Our target is a MYND-type domain-containing protein from Aureoumbra lagunensis.

Target sequence: MQDDADAQCNLGYCYYNGHGVEQSYETALEFYRRAADKTSMYRDSFIECYIAGCGIDAANDIKLYRVLDRKARGGCRHAREYLREKASTNAQAAYRFSRYLRSQGDALAQEYFDRARNMGLDNLRNFPICASCGNVGLDVSLCGRCRRKYFCGPACIQKAWQVHRHECSRS

Starting nanobody, numbered sequentially along the chain: DVQLVESGGGLVQPGGSLRLSCAASESIISIQIMAWYRQGPGEQRELVAVITLRGFTNYADSVKGRFTISRDNAKNMVYLLMSNLRPEDTAVYYCNRAGMDPWGQGTQVTVSS

Every structure and every change in binding here is a computed prediction, not a measurement.

## Glycine 99

We compare each mutant with the template, the best design so far. Computationally, the binder carrying glycine 99 to aspartate binds far less favorably than the template. Gly99, in CDR3, only grazes the target's Asp6 and Asn10, and the mutant cannot be placed reliably on the target. We may be putting a negative charge beside Asp6, or losing a backbone shape that needs glycine.

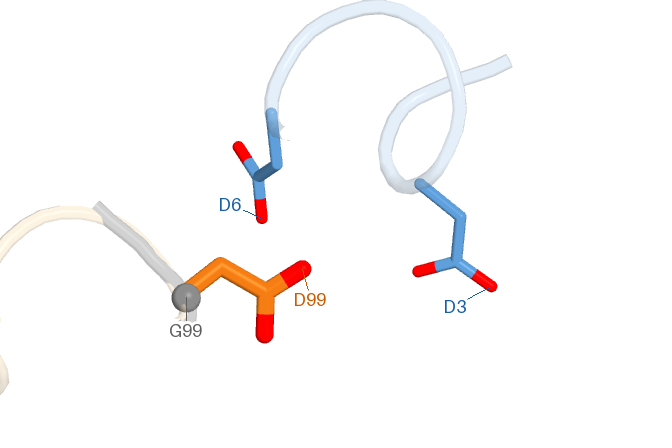
Glycine 99 to aspartate, laid onto the earlier pose near the target's Asp3 and Asp6, with the old side chain gray, the new one orange and target residues blue. The close-ups each come from a single predicted structure, whose polar contacts are dashed; some don't hold up in repeat predictions, and the text doesn't count them.

## Phenylalanine 56

The predicted affinity conferred by phenylalanine 56 to lysine trails the template's by a wide margin. This CDR2 ring lies against the target's Asp44, Glu48, Ile51 and Tyr82. With lysine, no dependable arrangement emerges. A positive charge might seem suited to those acids, but a thin, flexible chain probably cannot replace a broad, flat ring.

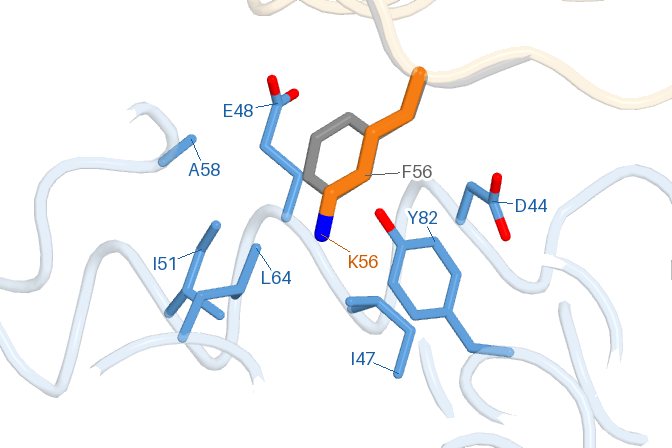
Phenylalanine 56 to lysine, laid onto the earlier pose among target residues including Asp44, Glu48, Ile51 and Tyr82.

## Alanine 98

Scoring alanine 98 to tyrosine suggests much poorer binding to the target. Ala98, in CDR3, hydrogen-bonds through its backbone to the target's Asn10, and the mutant's position on the target is uncertain. With the backbone that close, there may be no room for a large ring.

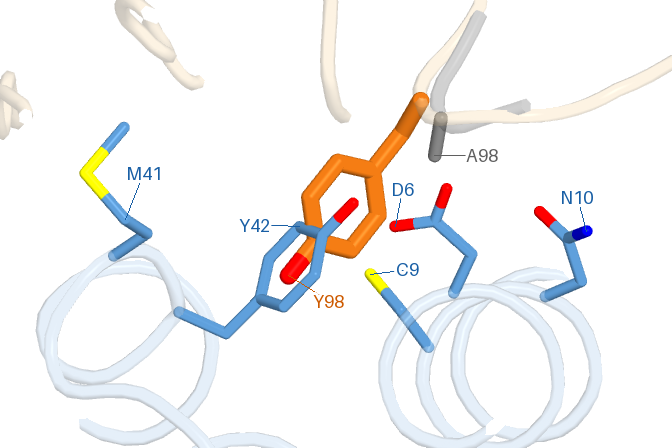
Alanine 98 to tyrosine, laid onto the earlier pose near the target's Asp6, Cys9, Asn10 and Tyr42.

## Glutamine 32

If we introduce glutamine 32 to histidine, what we see in the model is tighter binding. The CDR1 glutamine rests against the target's Tyr13 and Tyr16 and hydrogen-bonds to its Tyr32 and Glu48. Histidine keeps those bonds but leans on the target's Tyr32 and Ser45 instead. A plausible advantage is that its ring offers similar polar atoms on a stiffer, flatter frame. We carry His32 forward in the template.

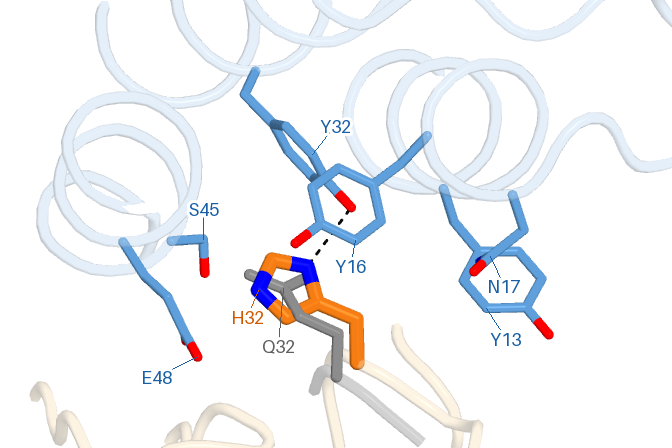
Glutamine 32 to histidine, with the target's Tyr13, Tyr16, Tyr32, Ser45 and Glu48.

## Arginine 54

According to the prediction, arginine 54 to phenylalanine makes the binder much worse at holding the target. Arg54, in CDR2, lies along the target's Glu48, bonds to it through the backbone, and also hydrogen-bonds to the backbone of the target's Ile56. The mutant yields no trustworthy complex. Perhaps a rigid, bulky ring cannot be accommodated where a flexible chain can.

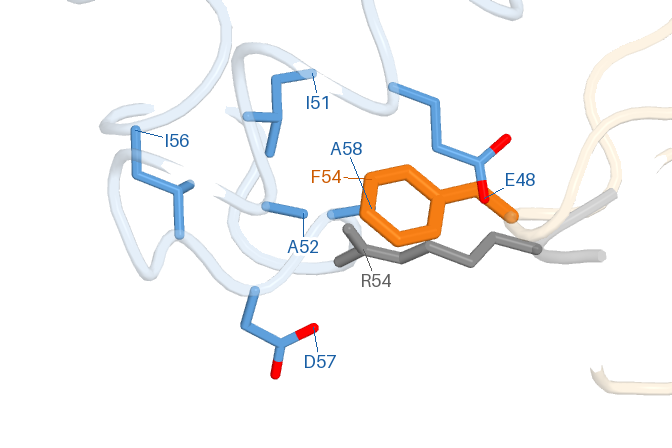
Arginine 54 to phenylalanine, with the target's Glu48, Ile51, Ala52 and Ile56.

## Isoleucine 31

The modelled interaction between the target and the isoleucine 31 to phenylalanine mutant is essentially unaffected. Either side chain at this CDR1 position just brushes the target's Tyr13. Elsewhere, the binder's Ser30 gains a backbone hydrogen bond to Tyr13, and its Phe56 meets the target's Ile47. Meanwhile, its His32 and Ile33 lose touch with the target's Ser45 and Cys9, respectively. These shifts may cancel out, and we keep Ile31.

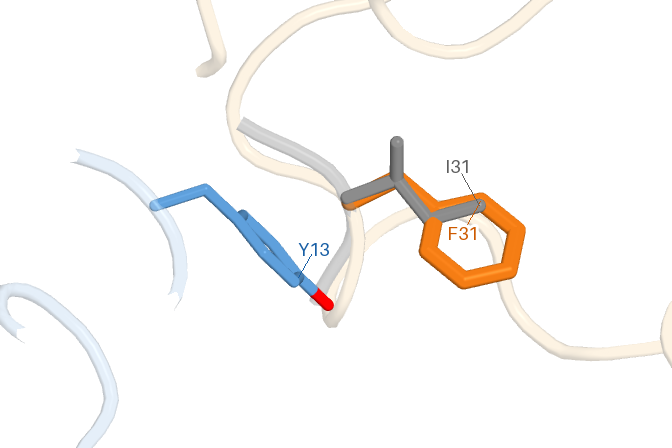
Isoleucine 31 to phenylalanine, beside the target's Tyr13.

## Alanine 98 again

Computationally, the binder carrying alanine 98 to leucine compares very unfavorably with the template. In this template, Ala98 sits against the target's Cys9 as well as bonding to Asn10. Leucine leaves us without a credible binding arrangement. As with tyrosine, a side chain that projects well beyond alanine seems not to fit.

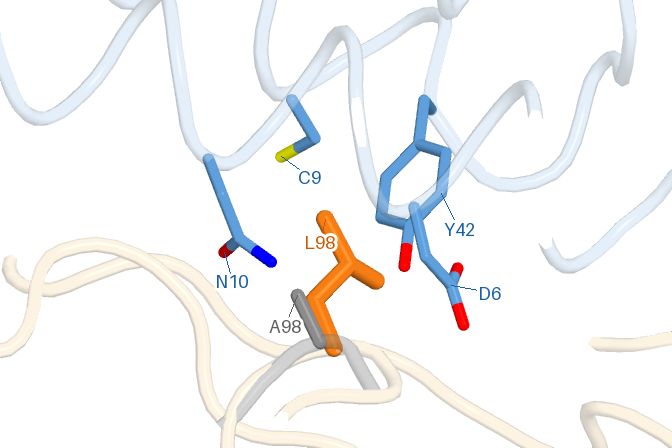
Alanine 98 to leucine, laid onto the earlier pose near the target's Asp6, Cys9, Asn10 and Tyr42.

## Alanine 98, a third swap

The predicted affinity conferred by alanine 98 to proline exceeds that of the template. Proline gives up alanine's contacts with the target's Cys9 and Asn10 and nestles against Asp6 and Tyr42. The binder's Tyr37 also settles against Asp6, although its His32 loses the target's Ser45 and its Ile33 loses Cys9.

Why might proline work where leucine and tyrosine do not? Its ring folds back onto the backbone, so it likely adds surface without reaching far, and it may stiffen the loop. Our template now carries His32 and Pro98.

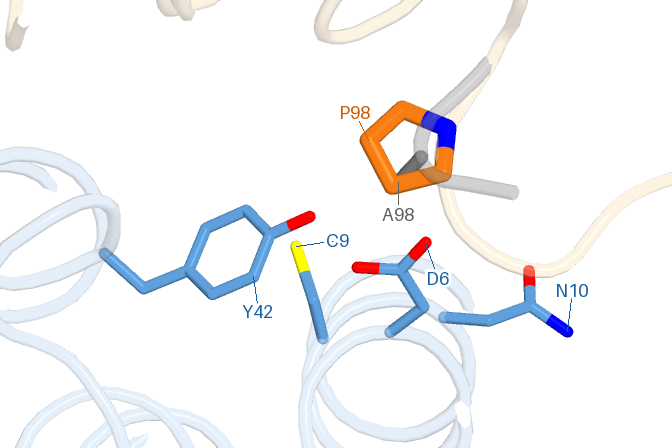
Alanine 98 to proline, with the target's Asp6, Cys9, Asn10 and Tyr42.

## Phenylalanine 56 again

Scoring phenylalanine 56 to arginine suggests far poorer binding. The ring now contacts the target's Asp44, Ala58 and Tyr82. Arginine keeps Asp44, forms a salt bridge with Glu48 and hydrogen-bonds to Tyr82, which sounds attractive. But it loses the target's Ala58, and the binder's framework residues Tyr37, Arg45 and Leu47 lose contacts with the target's Gln2. Taken with lysine, this suggests that charge is a poor substitute for the ring.

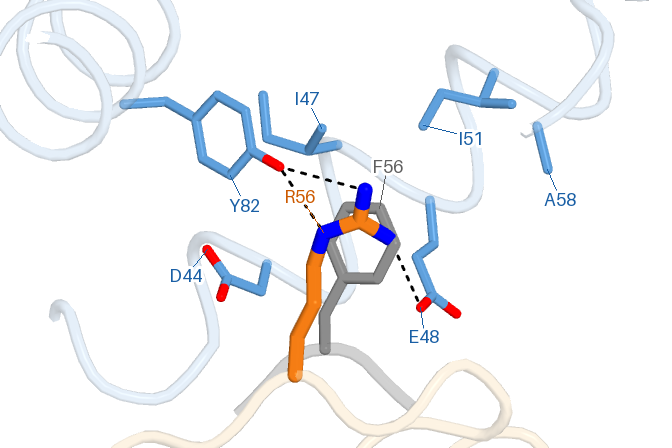
Phenylalanine 56 to arginine, with the target's Asp44, Glu48, Ala58 and Tyr82.

## Arginine 54 again

If we introduce arginine 54 to glycine, what we see is steady predicted binding. Glycine retains the backbone hydrogen bond to the target's Glu48, while the side-chain contact with Glu48 and the bond to the target's Ile56 disappear. So the arginine side chain looks dispensable, and phenylalanine's trouble probably comes from what it adds. The template keeps Arg54.

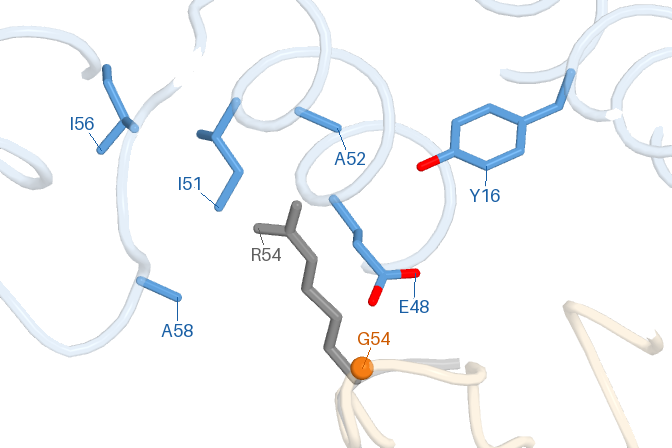
Arginine 54 to glycine, with the target's Glu48, Ile51, Ala52 and Ile56.

## Tyrosine 59

According to the prediction, tyrosine 59 to proline makes the binder worse at holding the target. Both residues only skim the target's Met41. The binder's Ala60 gains contact with Met41, while its Tyr37 loses Gln2 on the target. The direct contacts explain little, though proline may distort the strand at the end of CDR2.

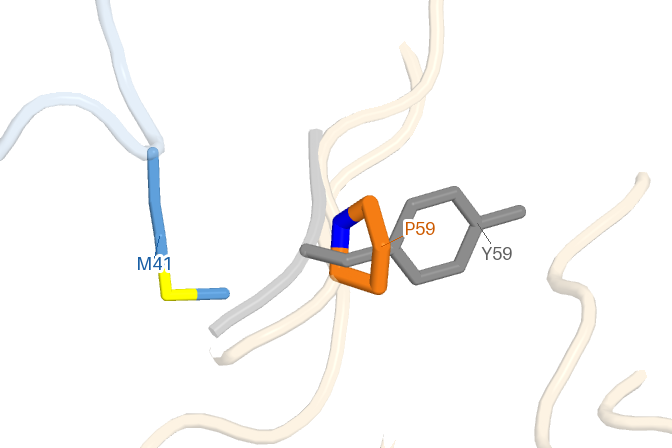
Tyrosine 59 to proline, beside the target's Met41.

## Methionine 100

The computed interaction between the target and the methionine 100 to phenylalanine mutant is about the same as the template's. Met100, in CDR3, makes only glancing contact with the target's Asn10, and phenylalanine finds no consistent partner. This position appears peripheral, and we keep methionine.

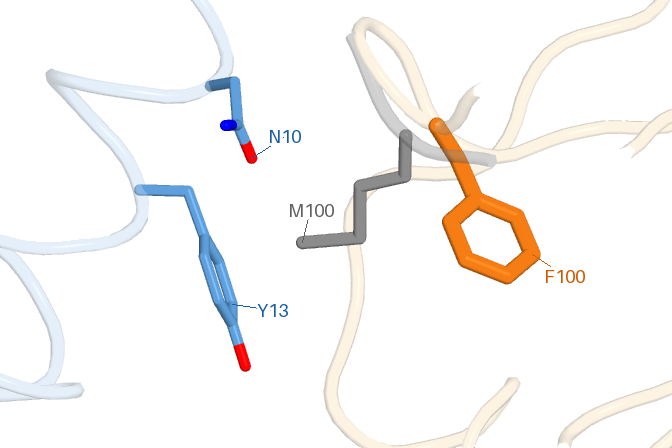
Methionine 100 to phenylalanine, with the target's Asn10 and Tyr13.

## Threonine 52

Computationally, the binder carrying threonine 52 to glutamine binds much less favorably than the template. Thr52, in CDR2, tucks against the target's Ser45 and hydrogen-bonds to Glu48. Glutamine contacts Asp44 and Ser45 and bonds to Ser45 instead of Glu48. The binder's Tyr37, Arg45 and Leu47 also lose contacts with the target's Gln2. The longer chain may both miss threonine's partner and nudge the whole binder out of place.

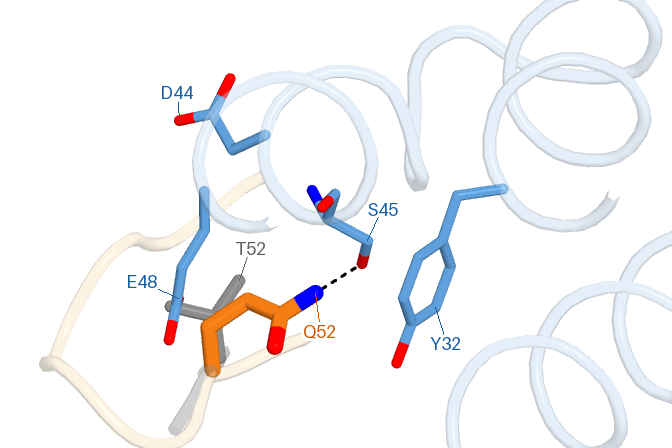
Threonine 52 to glutamine, with the target's Asp44, Ser45 and Glu48.

## Asparagine 58

The predicted affinity conferred by asparagine 58 to glycine trails that of the template. This CDR2 asparagine rests against the target's Met41 and Asp44, and hydrogen-bonds to both the side chain and the backbone of Asp44. Glycine retains only a faint touch on Met41, and the binder's Tyr37 loses the target's Gln2. Unlike at position 54, the side chain here seems to matter.

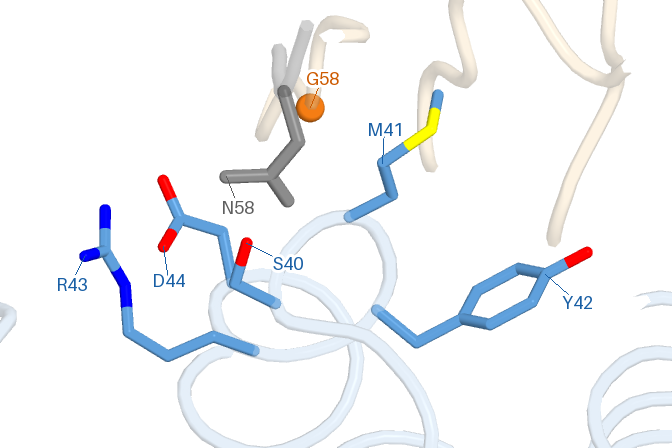
Asparagine 58 to glycine, with the target's Ser40 through Asp44.

## Asparagine 58 again

Scoring asparagine 58 to threonine suggests poorer binding. Threonine preserves the contact with the target's Met41, and the binder's His32 picks up the target's Tyr16, but the bonds to Asp44 are gone. Being polar is apparently not enough, since this hydroxyl presumably lacks the amide's reach and geometry.

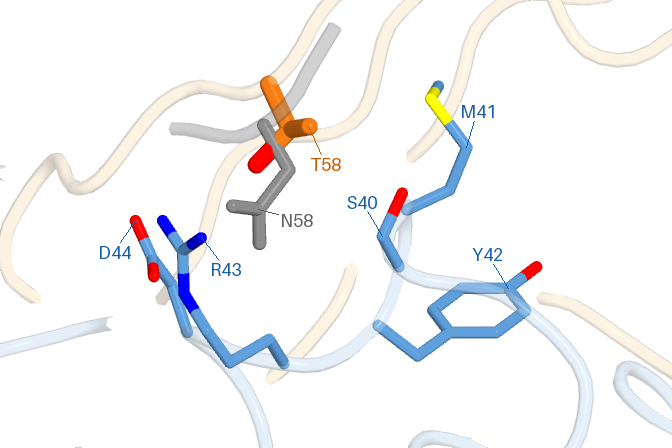
Asparagine 58 to threonine, with the target's Ser40 through Asp44.

## Asparagine 58, a third swap

If we introduce asparagine 58 to lysine, what we see in the prediction is much looser binding. In place of asparagine's close fit with the target's Met41 and Asp44, we get no reliable placement at all. Lysine could in principle pair with an aspartate, but it is probably too long here and cannot reproduce the amide's bonding pattern.

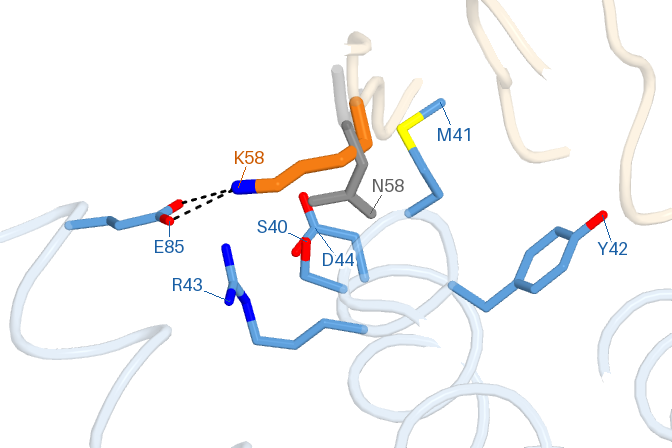
Asparagine 58 to lysine, with the target's Ser40 through Asp44 and Glu85.

## Threonine 52 again

According to the prediction, threonine 52 to histidine makes the binder far worse at holding the target. Histidine touches the target's Glu48 but loses threonine's hydrogen bond to it and the contact with Ser45. The binder's Arg54 also loses its backbone bond to Glu48, while its Ile33 and Val50 part from the target's Tyr32 and Tyr42, respectively. A new contact between the binder's His32 and the target's Tyr16 does not compensate. As with glutamine, a larger residue seems to disturb a snug site.

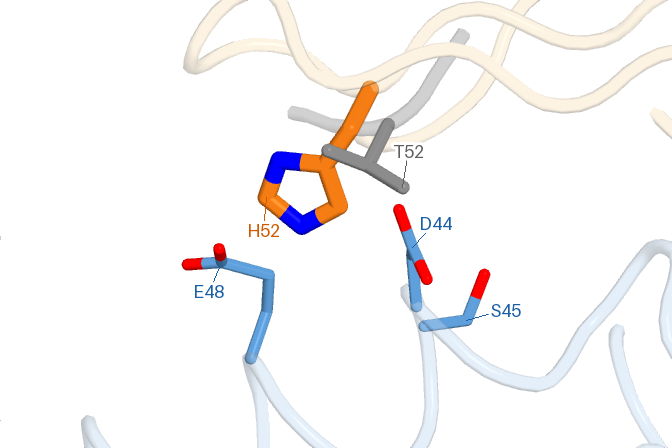
Threonine 52 to histidine, with the target's Asp44, Ser45 and Glu48.

## What this target wants

Our best design carries glutamine 32 to histidine and alanine 98 to proline. It is predicted to bind far better than the starting nanobody, with moderate confidence in the modelled interface.

Final sequence: DVQLVESGGGLVQPGGSLRLSCAASESIISIHIMAWYRQGPGEQRELVAVITLRGFTNYADSVKGRFTISRDNAKNMVYLLMSNLRPEDTAVYYCNRPGMDPWGQGTQVTVSS

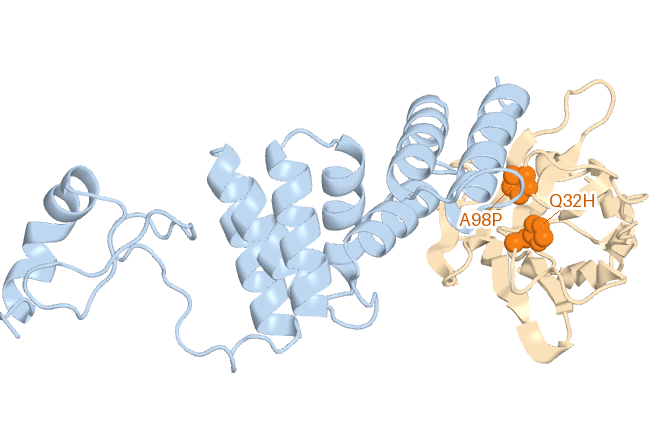
The whole final complex, with the target pale blue, the binder pale orange and the side chains that differ from the start as orange spheres.

The predictions favor keeping the core of CDR2. That means a small hydroxyl side chain at 52 for the target's Glu48, an aromatic ring at 56 against its Asp44, Ala58 and Tyr82, and asparagine at 58 bonding to Asp44. At 54, the backbone bond to Glu48 appears to matter more than the side chain.

They favor histidine at 32, although its partners vary between models, and in the final one it rests against the target's Tyr13. In CDR3, they favor compact proline at 98, against the target's Asp6 and Tyr42, and glycine over aspartate at 99. The binder's Tyr37, Arg45, Leu47 and Val50 together meet the target's Gln2, Asp6, Met41 and Tyr42. None of these is swapped, but several weaker mutants lose contact with Gln2. Binder positions 31 and 100 accept phenylalanine with no clear gain.

What should we avoid? The predictions disfavor larger side chains at 52, projecting ones at 98, phenylalanine at 54 and proline at 59. They also disfavor long, positive side chains at 56 and 58, despite the acidic target residues nearby. On this surface, close fit and well-placed hydrogen bonds appear to count for more than added charge.